# Nanobody design against a Bacillaceae universal stress protein

## The starting interface

The target is a universal stress protein family member from Bacillaceae, possibly a single domain of it.

Target sequence: MFKRILLASDGSEHAAKATEKAVQLAQLTENSFIQVIYAVEGDSRLKSLSRDEERESRIHTTDEILKQGNVEYEITFMHGDAAKTVIQFANQNSFDLVVIGSRGLNPVKGMLLGSVSSKIAQQVTIPVLIVK

Starting nanobody (VHH): EVKLVESGGGLVQPGGSLRLSCAASGSVSSLRVMGWYRQTPGKQRDLVADIFSRGFINYGDSVKGRFTISRDNTKNTVYLQMNSLKPEDTAVYYCYGRVRYSDKYWGQGTQVTVSS

In silico complex, binder last:
Amino acid sequence: MFKRILLASDGSEHAAKATEKAVQLAQLTENSFIQVIYAVEGDSRLKSLSRDEERESRIHTTDEILKQGNVEYEITFMHGDAAKTVIQFANQNSFDLVVIGSRGLNPVKGMLLGSVSSKIAQQVTIPVLIVK
Amino acid sequence: EVKLVESGGGLVQPGGSLRLSCAASGSVSSLRVMGWYRQTPGKQRDLVADIFSRGFINYGDSVKGRFTISRDNTKNTVYLQMNSLKPEDTAVYYCYGRVRYSDKYWGQGTQVTVSS
Repeated sequence: MFKRILLASDGSEHAAKATEKAVQLAQLTENSFIQVIYAVEGDSRLKSLSRDEERESRIHTTDEILKQGNVEYEITFMHGDAAKTVIQFANQNSFDLVVIGSRGLNPVKGMLLGSVSSKIAQQVTIPVLIVK
Repeated sequence: EVKLVESGGGLVQPGGSLRLSCAASGSVSSLRVMGWYRQTPGKQRDLVADIFSRGFINYGDSVKGRFTISRDNTKNTVYLQMNSLKPEDTAVYYCYGRVRYSDKYWGQGTQVTVSS
């Protein structure tokens, strides 16, 4: 089943739904692990993100879902373009599944997938689960 | 608190190799990522490579296939093997570490110079 799950999150409502699904999948497999990444583009602050407490509260929702799911996980941040970062990370490593939301923070009405999710689905070489 | 100490920089000819080391001390069990950034004067630091606590690896585009990052968990040390060095690899190389979302730690930097 899926033992090594990559969860890409931007803190959106769609990312929260993706997190819930990743937890459910991880719970089906013994010794599973979820690596969560947030791609942080344009964050020139090298010291701390403590002044972005509203952003942090939004990211903490993902952490709470994972914690309550009692699954093995780690959350970390990667600097760079969101789609490129996730694609390169997934393709350079031995993940079994990539889990992403269908859309990001500002969904476009009438669009099936956000641009980031679409690029990830096209270019990642392992299975991708897109959560609506 | 985490302290990072780099070593292994120096002068090398184009096509040559160097191996950088970064030793971590302090609250090392909390480290989630260790790696390397590099900086040329007047520019921002660019990702070279990093390695996650679970062994996942990320490389910058300009070094992929030429550089290799590895970790010795017993010594809390990461290594950067740099092969096929080019003049554009000349930079100050900084070890960095991350323990949580907002916490980053940096070494003092080590100079790598690639010149004929």

Residues are numbered sequentially along each chain, not by an antibody scheme. Every binding call here rests on computed structures, and neither the structures nor the outcomes are measured.

The nanobody lays CDR2 across the target's strands and a neighbouring helix. Binder Phe52 rests on target Gln35, Thr76, Met78 and Phe89, and binder Phe56 on target Phe33, Gln35, Phe89, Asn93 and Phe95. From CDR3, Tyr101 lies against target Glu56, Ile59 and Phe77. All changes are made in the binder, each on the running best.

## The CDR3 and CDR2 contact patches

Trial 1 evaluates p.Tyr101Ser. This binder is predicted to bind much more weakly than the running best, the starting design. The tyrosine covers target Glu56, Ile59 and Phe77, whereas the serine variant has no reliable pose. Serine is probably too small to fill that largely hydrophobic space.

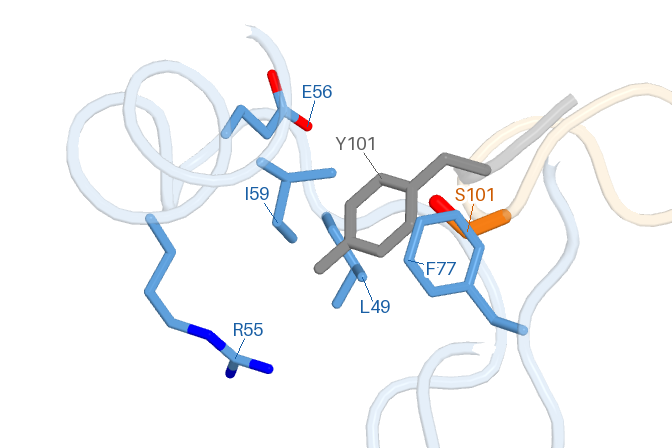
p.Tyr101Ser laid onto the earlier pose near target Glu56, Ile59 and Phe77, with the old side chain gray, the new one orange and target residues blue. In every panel, a dashed line is a polar contact in that particular model; the text goes by what most predictions agree on, which may be fewer bonds.

Trial 2 is p.Phe56Val/p.Tyr59Ser, and the predicted call is worse. Beforehand, binder Phe56 sits among target Phe33, Phe89 and Phe95, and Tyr59 makes a backbone hydrogen bond to target Gln92. Afterwards, the binder cannot be placed with confidence. Lost aromatic packing is a plausible cause, but the changes are not separated.

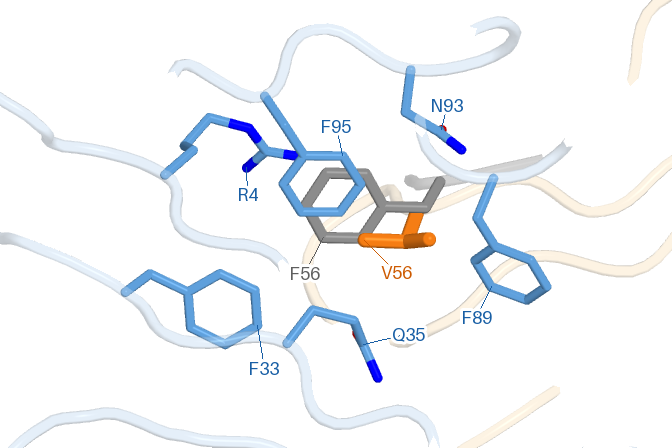
p.Phe56Val with target Phe33, Gln35, Phe89, Asn93 and Phe95.

For trial 3, consider p.Tyr101Lys/p.Ser102Ala, which is expected to worsen binding sharply. No dependable pose emerges. Binder Ser102 only grazes target Glu56, so suspicion falls on the loss of Tyr101. Lysine has length, but no flat face to set against target Ile59 and Phe77.

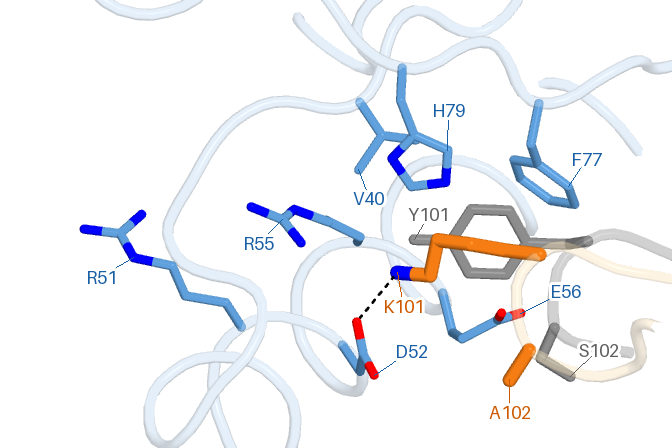
p.Tyr101Lys/p.Ser102Ala near target Asp52, Glu56 and Phe77.

In trial 4, p.Arg54Ile/p.Arg98Phe/p.Lys104Leu is predicted to weaken binding greatly. The trial removes binder Arg54, which meets target Phe33 and forms a salt bridge with Glu72, and binder Arg98, which hydrogen-bonds to the target Phe77 backbone. Lys104 merely brushes target Leu46. With positive charges swapped for hydrophobic groups throughout and the resulting pose uncertain, no single change can be blamed.

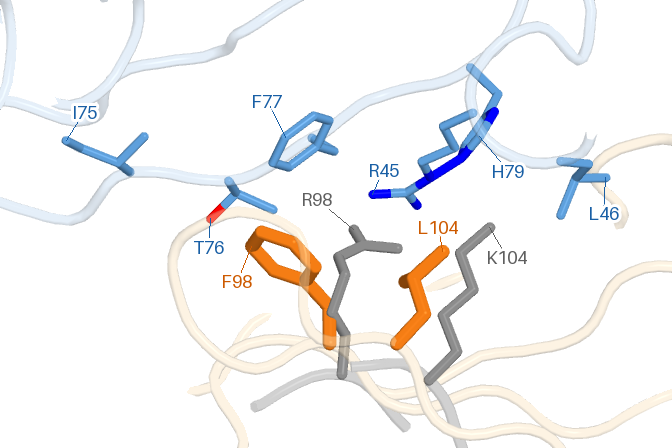
p.Arg98Phe/p.Lys104Leu near target Arg45, Leu46, Thr76 and Phe77.

The bottom line on trial 5, p.Ser53Ala/p.Gly55Asn/p.Ile57Leu, is much poorer predicted binding. Alanine lacks the hydroxyl with which binder Ser53 hydrogen-bonds to target Glu74. Gly55 has no stable contact, though glycine may help the loop turn, and Ile57 bonds to target Asn93 through the backbone. The variant has no trustworthy pose to distinguish these effects.

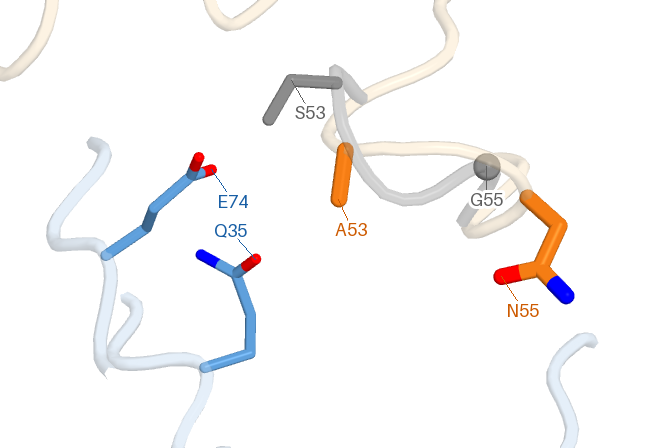
p.Ser53Ala/p.Gly55Asn laid onto the earlier pose beside target Gln35 and Glu74.

Trial 6 evaluates p.Phe56Leu alone. This binder is predicted to bind far more weakly than the running best. The packing against target Phe33, Phe89 and Phe95 gives way to an uncertain pose. Since leucine is also hydrophobic, the site appears to need the size and flatness of a ring.

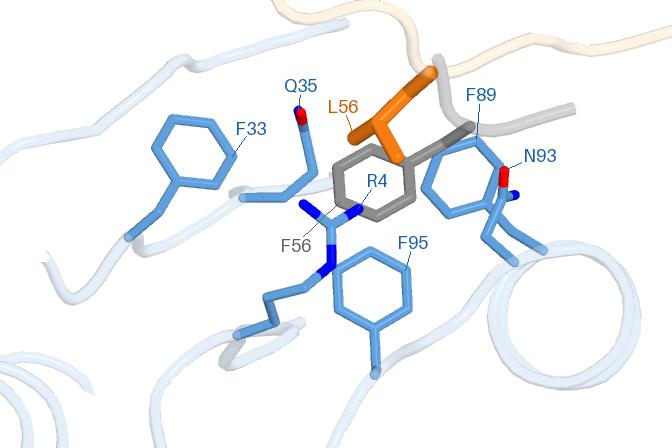
p.Phe56Leu among target Phe33, Gln35, Phe89, Asn93 and Phe95.

## The helix beside CDR2 and the CDR3 tip

Trial 7 is p.Asn58Trp/p.Ser102Leu, and the predicted call is better. Binder Asn58 touches target Met78 and Phe89; tryptophan keeps both and extends along the helix to Thr85 and Gln88. Binder Leu102 leans on target Asp52, where serine only skimmed Glu56. Both probably bury more surface, and they carry forward together in the running best.

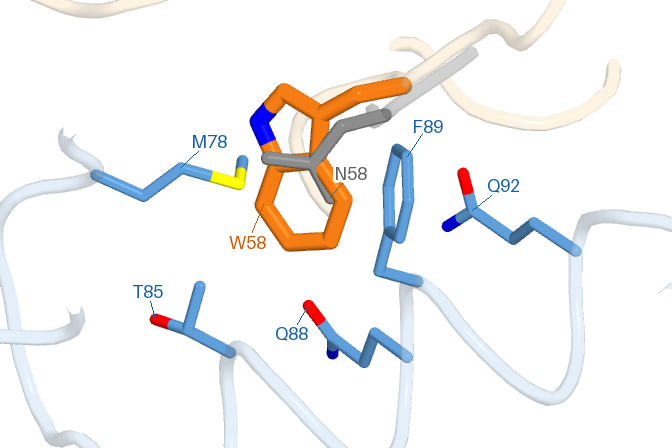
p.Asn58Trp against target Met78, Thr85, Gln88 and Phe89.

For trial 8, consider p.Arg54Gln/p.Phe56Tyr/p.Ile57Phe, which is expected to improve binding. Binder Gln54 gives up the salt bridge to target Glu72, stays on Phe33 and makes a backbone hydrogen bond to Arg4. Binder Tyr56 leaves target Phe33 but keeps a ring against Phe89 and Phe95, and hydrogen-bonds to Arg4. Binder Phe57 retains the backbone bond to target Asn93 and adds packing and a backbone bond at Gln92. The credit cannot be divided, and all three changes are kept.

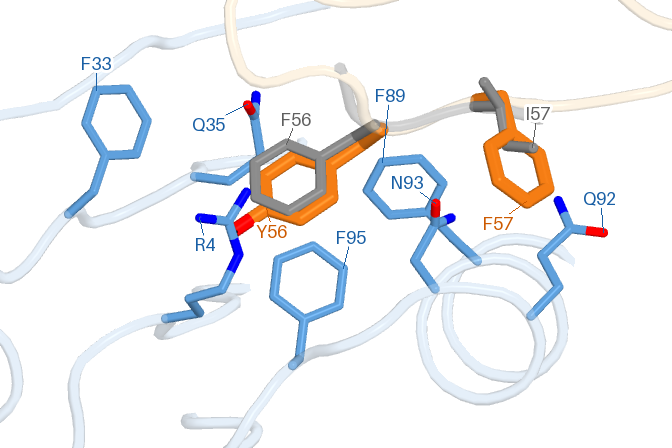
p.Phe56Tyr/p.Ile57Phe with target Arg4, Phe89, Gln92, Asn93 and Phe95.

In trial 9, p.Tyr101Lys/p.Leu102Ser is predicted to weaken binding. Binder Tyr101 now lies on target Glu56, Ile59 and Ile75, and Leu102 on target Glu56 and Phe77. Lysine finds no lasting partner despite the nearby acids, and serine hardly reaches target Asp52. This patch seems to reward packing more than charge complementarity.

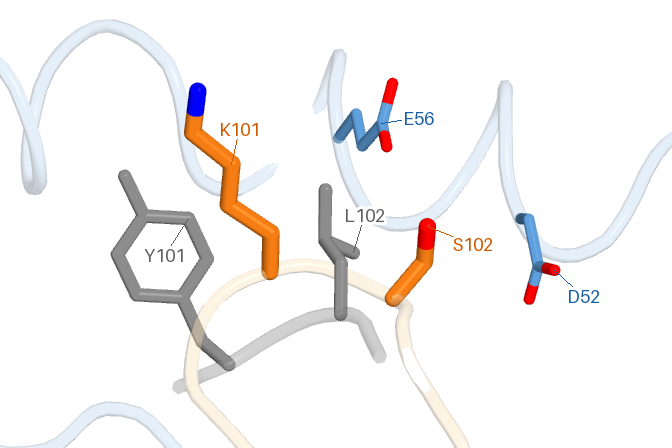
p.Tyr101Lys/p.Leu102Ser near target Asp52 and Glu56, with the old binder laid onto the new pose.

## Around the target's Arg45 and Gln92

The bottom line on trial 10, p.Arg98Glu, is improved predicted binding. By now, binder Arg98 has only glancing contact with target Thr76 and Phe77. Glutamate forms a salt bridge with target Arg45, plausibly turning an unfavourable charge into a complementary one. Binder Tyr101 also gains a hydrogen bond to target Asp63, while binder Asp61 loses its salt bridge to target Lys84. Glu98 joins the running best.

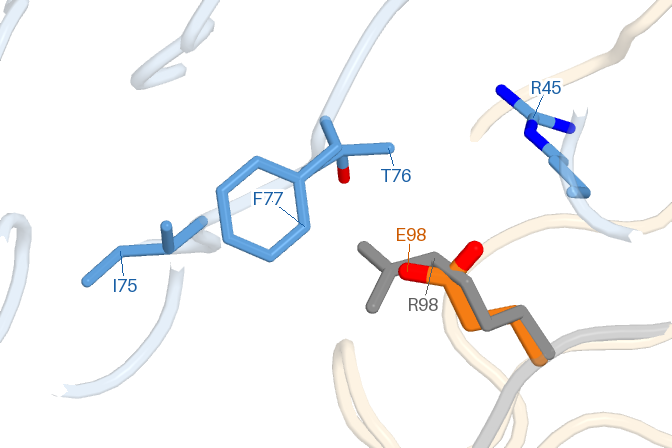
p.Arg98Glu with target Arg45, Thr76 and Phe77.

Trial 11 evaluates p.Tyr59Arg. This binder is predicted to bind more weakly than the running best. Tyrosine lightly touches target Gln88 and Gln92, and arginine only Gln92, which explains little. The cost may be indirect: binder Trp58 loses target Phe89 and binder Leu102 loses target Glu56, even as the Asp61 bridge to target Lys84 returns.

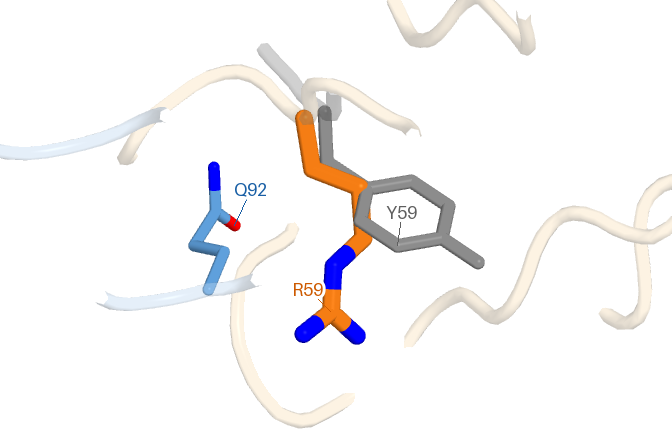
p.Tyr59Arg beside target Gln92.

## The strand face

Trial 12 is p.Phe52Asn/p.Leu102Ser, and the predicted call is far worse. Binder Asn52 hydrogen-bonds to target Gln35 and Glu74, but abandons the ring's packing on Thr76, Met78 and Phe89. Binder Ser102 loses leucine's hold on target Asp52 and Glu56. New polar bonds apparently cannot repay the surface uncovered at the two sites.

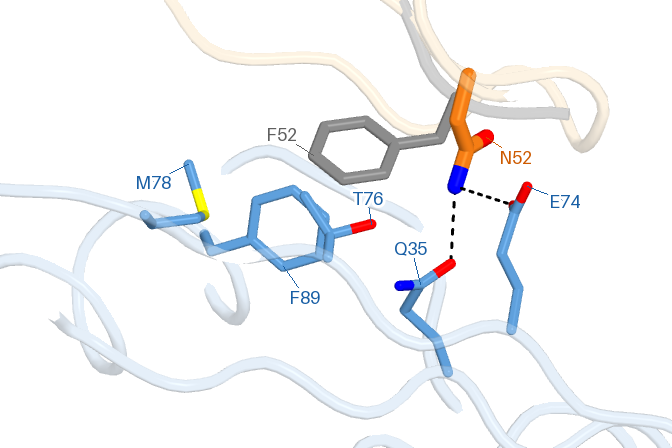
p.Phe52Asn with target Gln35, Glu74, Thr76, Met78 and Phe89.

For trial 13, consider p.Tyr56Asp, which is expected to worsen binding severely. The tyrosine nestles against target Gln35, Phe89, Asn93 and Phe95, while the aspartate variant has no credible pose. A short, charged side chain is probably costly to bury here, even with target Arg4 nearby.

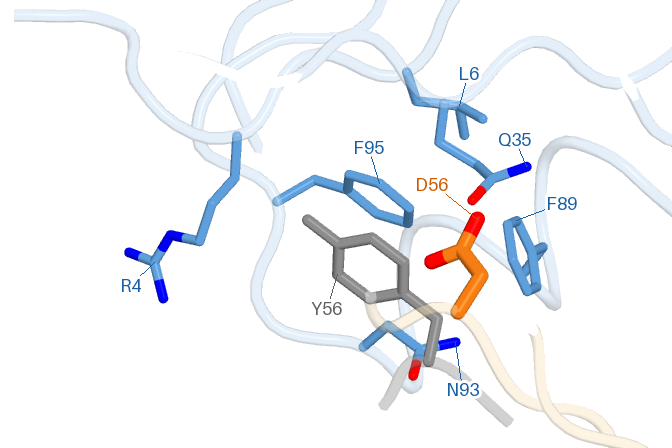
p.Tyr56Asp laid onto the earlier pose near target Arg4, Gln35, Phe89 and Phe95.

In trial 14, p.Val33Arg/p.Lys104Pro is predicted to strengthen binding. Binder Arg33 preserves valine's packing on target Thr76 and adds a backbone hydrogen bond with Glu74 and a bond to the Phe77 backbone. Its reach seems to suit the strand's exposed polar groups. Binder Pro104 just grazes target Leu49 and removes a lysine that lay against target Arg45, perhaps easing repulsion. In the framework, binder Tyr37 and Leu47 gain packing on target Leu49 and Arg45, respectively. Both changes carry forward, with their shares unresolved.

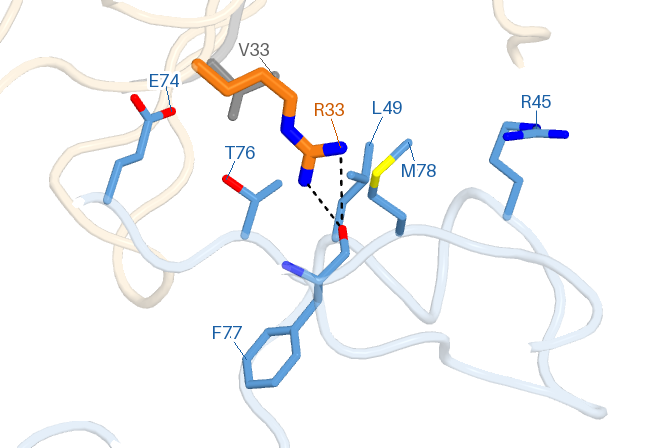
p.Val33Arg along target Glu74, Thr76 and Phe77.

The bottom line on trial 15, p.Ser53Phe/p.Tyr56Phe, is much poorer predicted binding. Binder Phe53 loses serine's hydrogen bonds to target Glu74 and finds no stable contact. The pose shifts, binder Arg33 loses its own Glu74 bond, and the new framework packing disappears. Binder Phe56 still fills its site and also reaches target Arg4 and Phe33, so position 53 is the likelier cause.

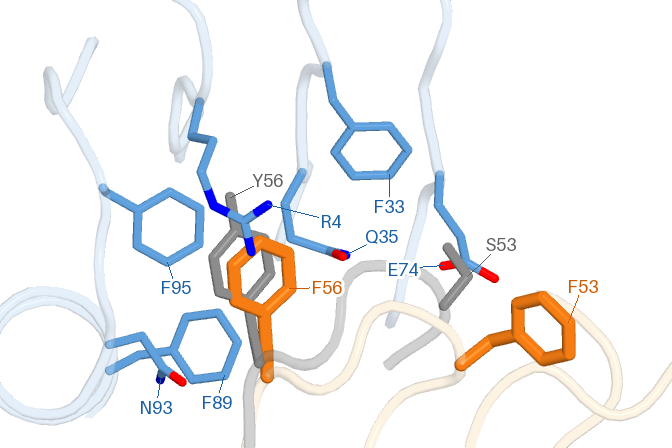
p.Ser53Phe/p.Tyr56Phe with target Gln35, Glu74, Phe89 and Phe95.

## The Leu49 and Phe89 surfaces

Trial 16 evaluates p.Tyr96Leu. This binder is predicted to bind about as strongly as the running best. Either side chain packs against target Leu49, which binder Leu102 now also reaches. Ordinary hydrophobic contact seems sufficient here, and the running best keeps Tyr96.

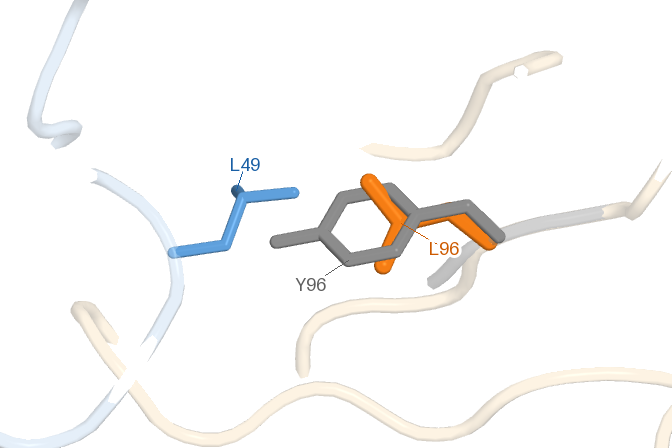
p.Tyr96Leu against target Leu49.

Trial 17 is p.Trp58Met/p.Leu102Tyr, and the predicted call is far worse. Methionine touches the same target residues as tryptophan, though probably with less surface. Binder Tyr102 stays on target Glu56 but loses leucine's packing and backbone bond at Arg51. Binder Arg33 also loses its target Glu74 bond and trades packing on Thr76 for a hydrogen bond. Either change could be responsible.

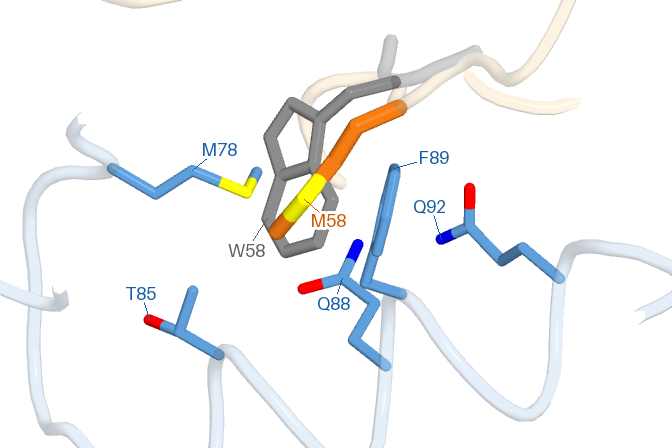
p.Trp58Met against target Met78, Thr85, Gln88 and Phe89.

For trial 18, consider p.Tyr56Phe/p.Trp58Phe/p.Leu102Ser, which is expected to worsen binding. Both phenylalanines keep their predecessors' partners, but binder Ser102 scarcely touches target Arg51, which leucine holds. Binder Arg33 and Ser53 lose their backbone bonds with target Glu74, and binder Phe52 its packing there. Smaller side chains may seat the binder less well, although none is tested alone.

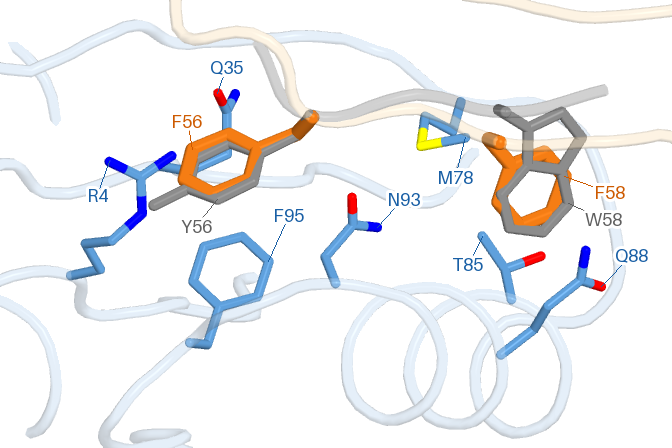
p.Tyr56Phe/p.Trp58Phe near target Gln35, Met78, Thr85, Gln88 and Phe95.

## The assembled interface

The best design overall comes from trial 14 and carries p.Val33Arg/p.Arg54Gln/p.Phe56Tyr/p.Ile57Phe/p.Asn58Trp/p.Arg98Glu/p.Ser102Leu/p.Lys104Pro. It is predicted to bind far better than the start, with a confidently modelled interface.

Final sequence: EVKLVESGGGLVQPGGSLRLSCAASGSVSSLRRMGWYRQTPGKQRDLVADIFSQGYFWYGDSVKGRFTISRDNTKNTVYLQMNSLKPEDTAVYYCYGEVRYLDPYWGQGTQVTVSS

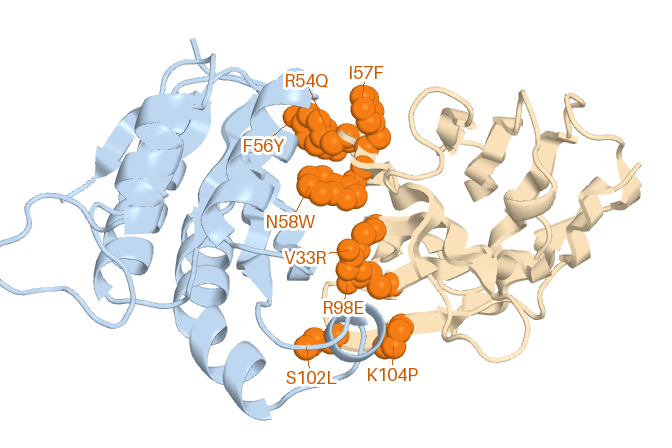
The whole final complex, with the target pale blue, the binder pale orange and side chains that differ from the start as orange spheres.

## What this target wants

The predictions favor aromatic coverage of the target's Met78, Phe89 and Phe95 surface, supplied by binder Phe52, a phenylalanine or tyrosine at 56, and Trp58. They also favor binder Tyr101 against target Ile59, Ile75 and Phe77, with a hydrogen bond to Asp63. Single changes establish the preference for rings at 56 and 101; support for Phe52, Trp58 and the neighbouring Leu102 comes only from combined changes.

Along the target strand from Glu74 to Phe77, the favored design offers hydrogen bonds from a small Ser53 and a long Arg33. Binder Phe57 makes backbone bonds with target Gln92 and Asn93, while binder Arg100 and Asp103 pair with target Asp63 and Arg51. Glutamate is preferred over arginine at binder position 98, although its bridge to target Arg45 is not among the final contacts. Framework Tyr37 and Trp106 cover target Leu46 and Leu49, and binder position 96 accepts tyrosine or leucine.

The predictions argue against non-aromatic residues at binder 56 and 101, arginine at 59 and, less certainly, bulk at 53 or a small polar residue at 52 or 102.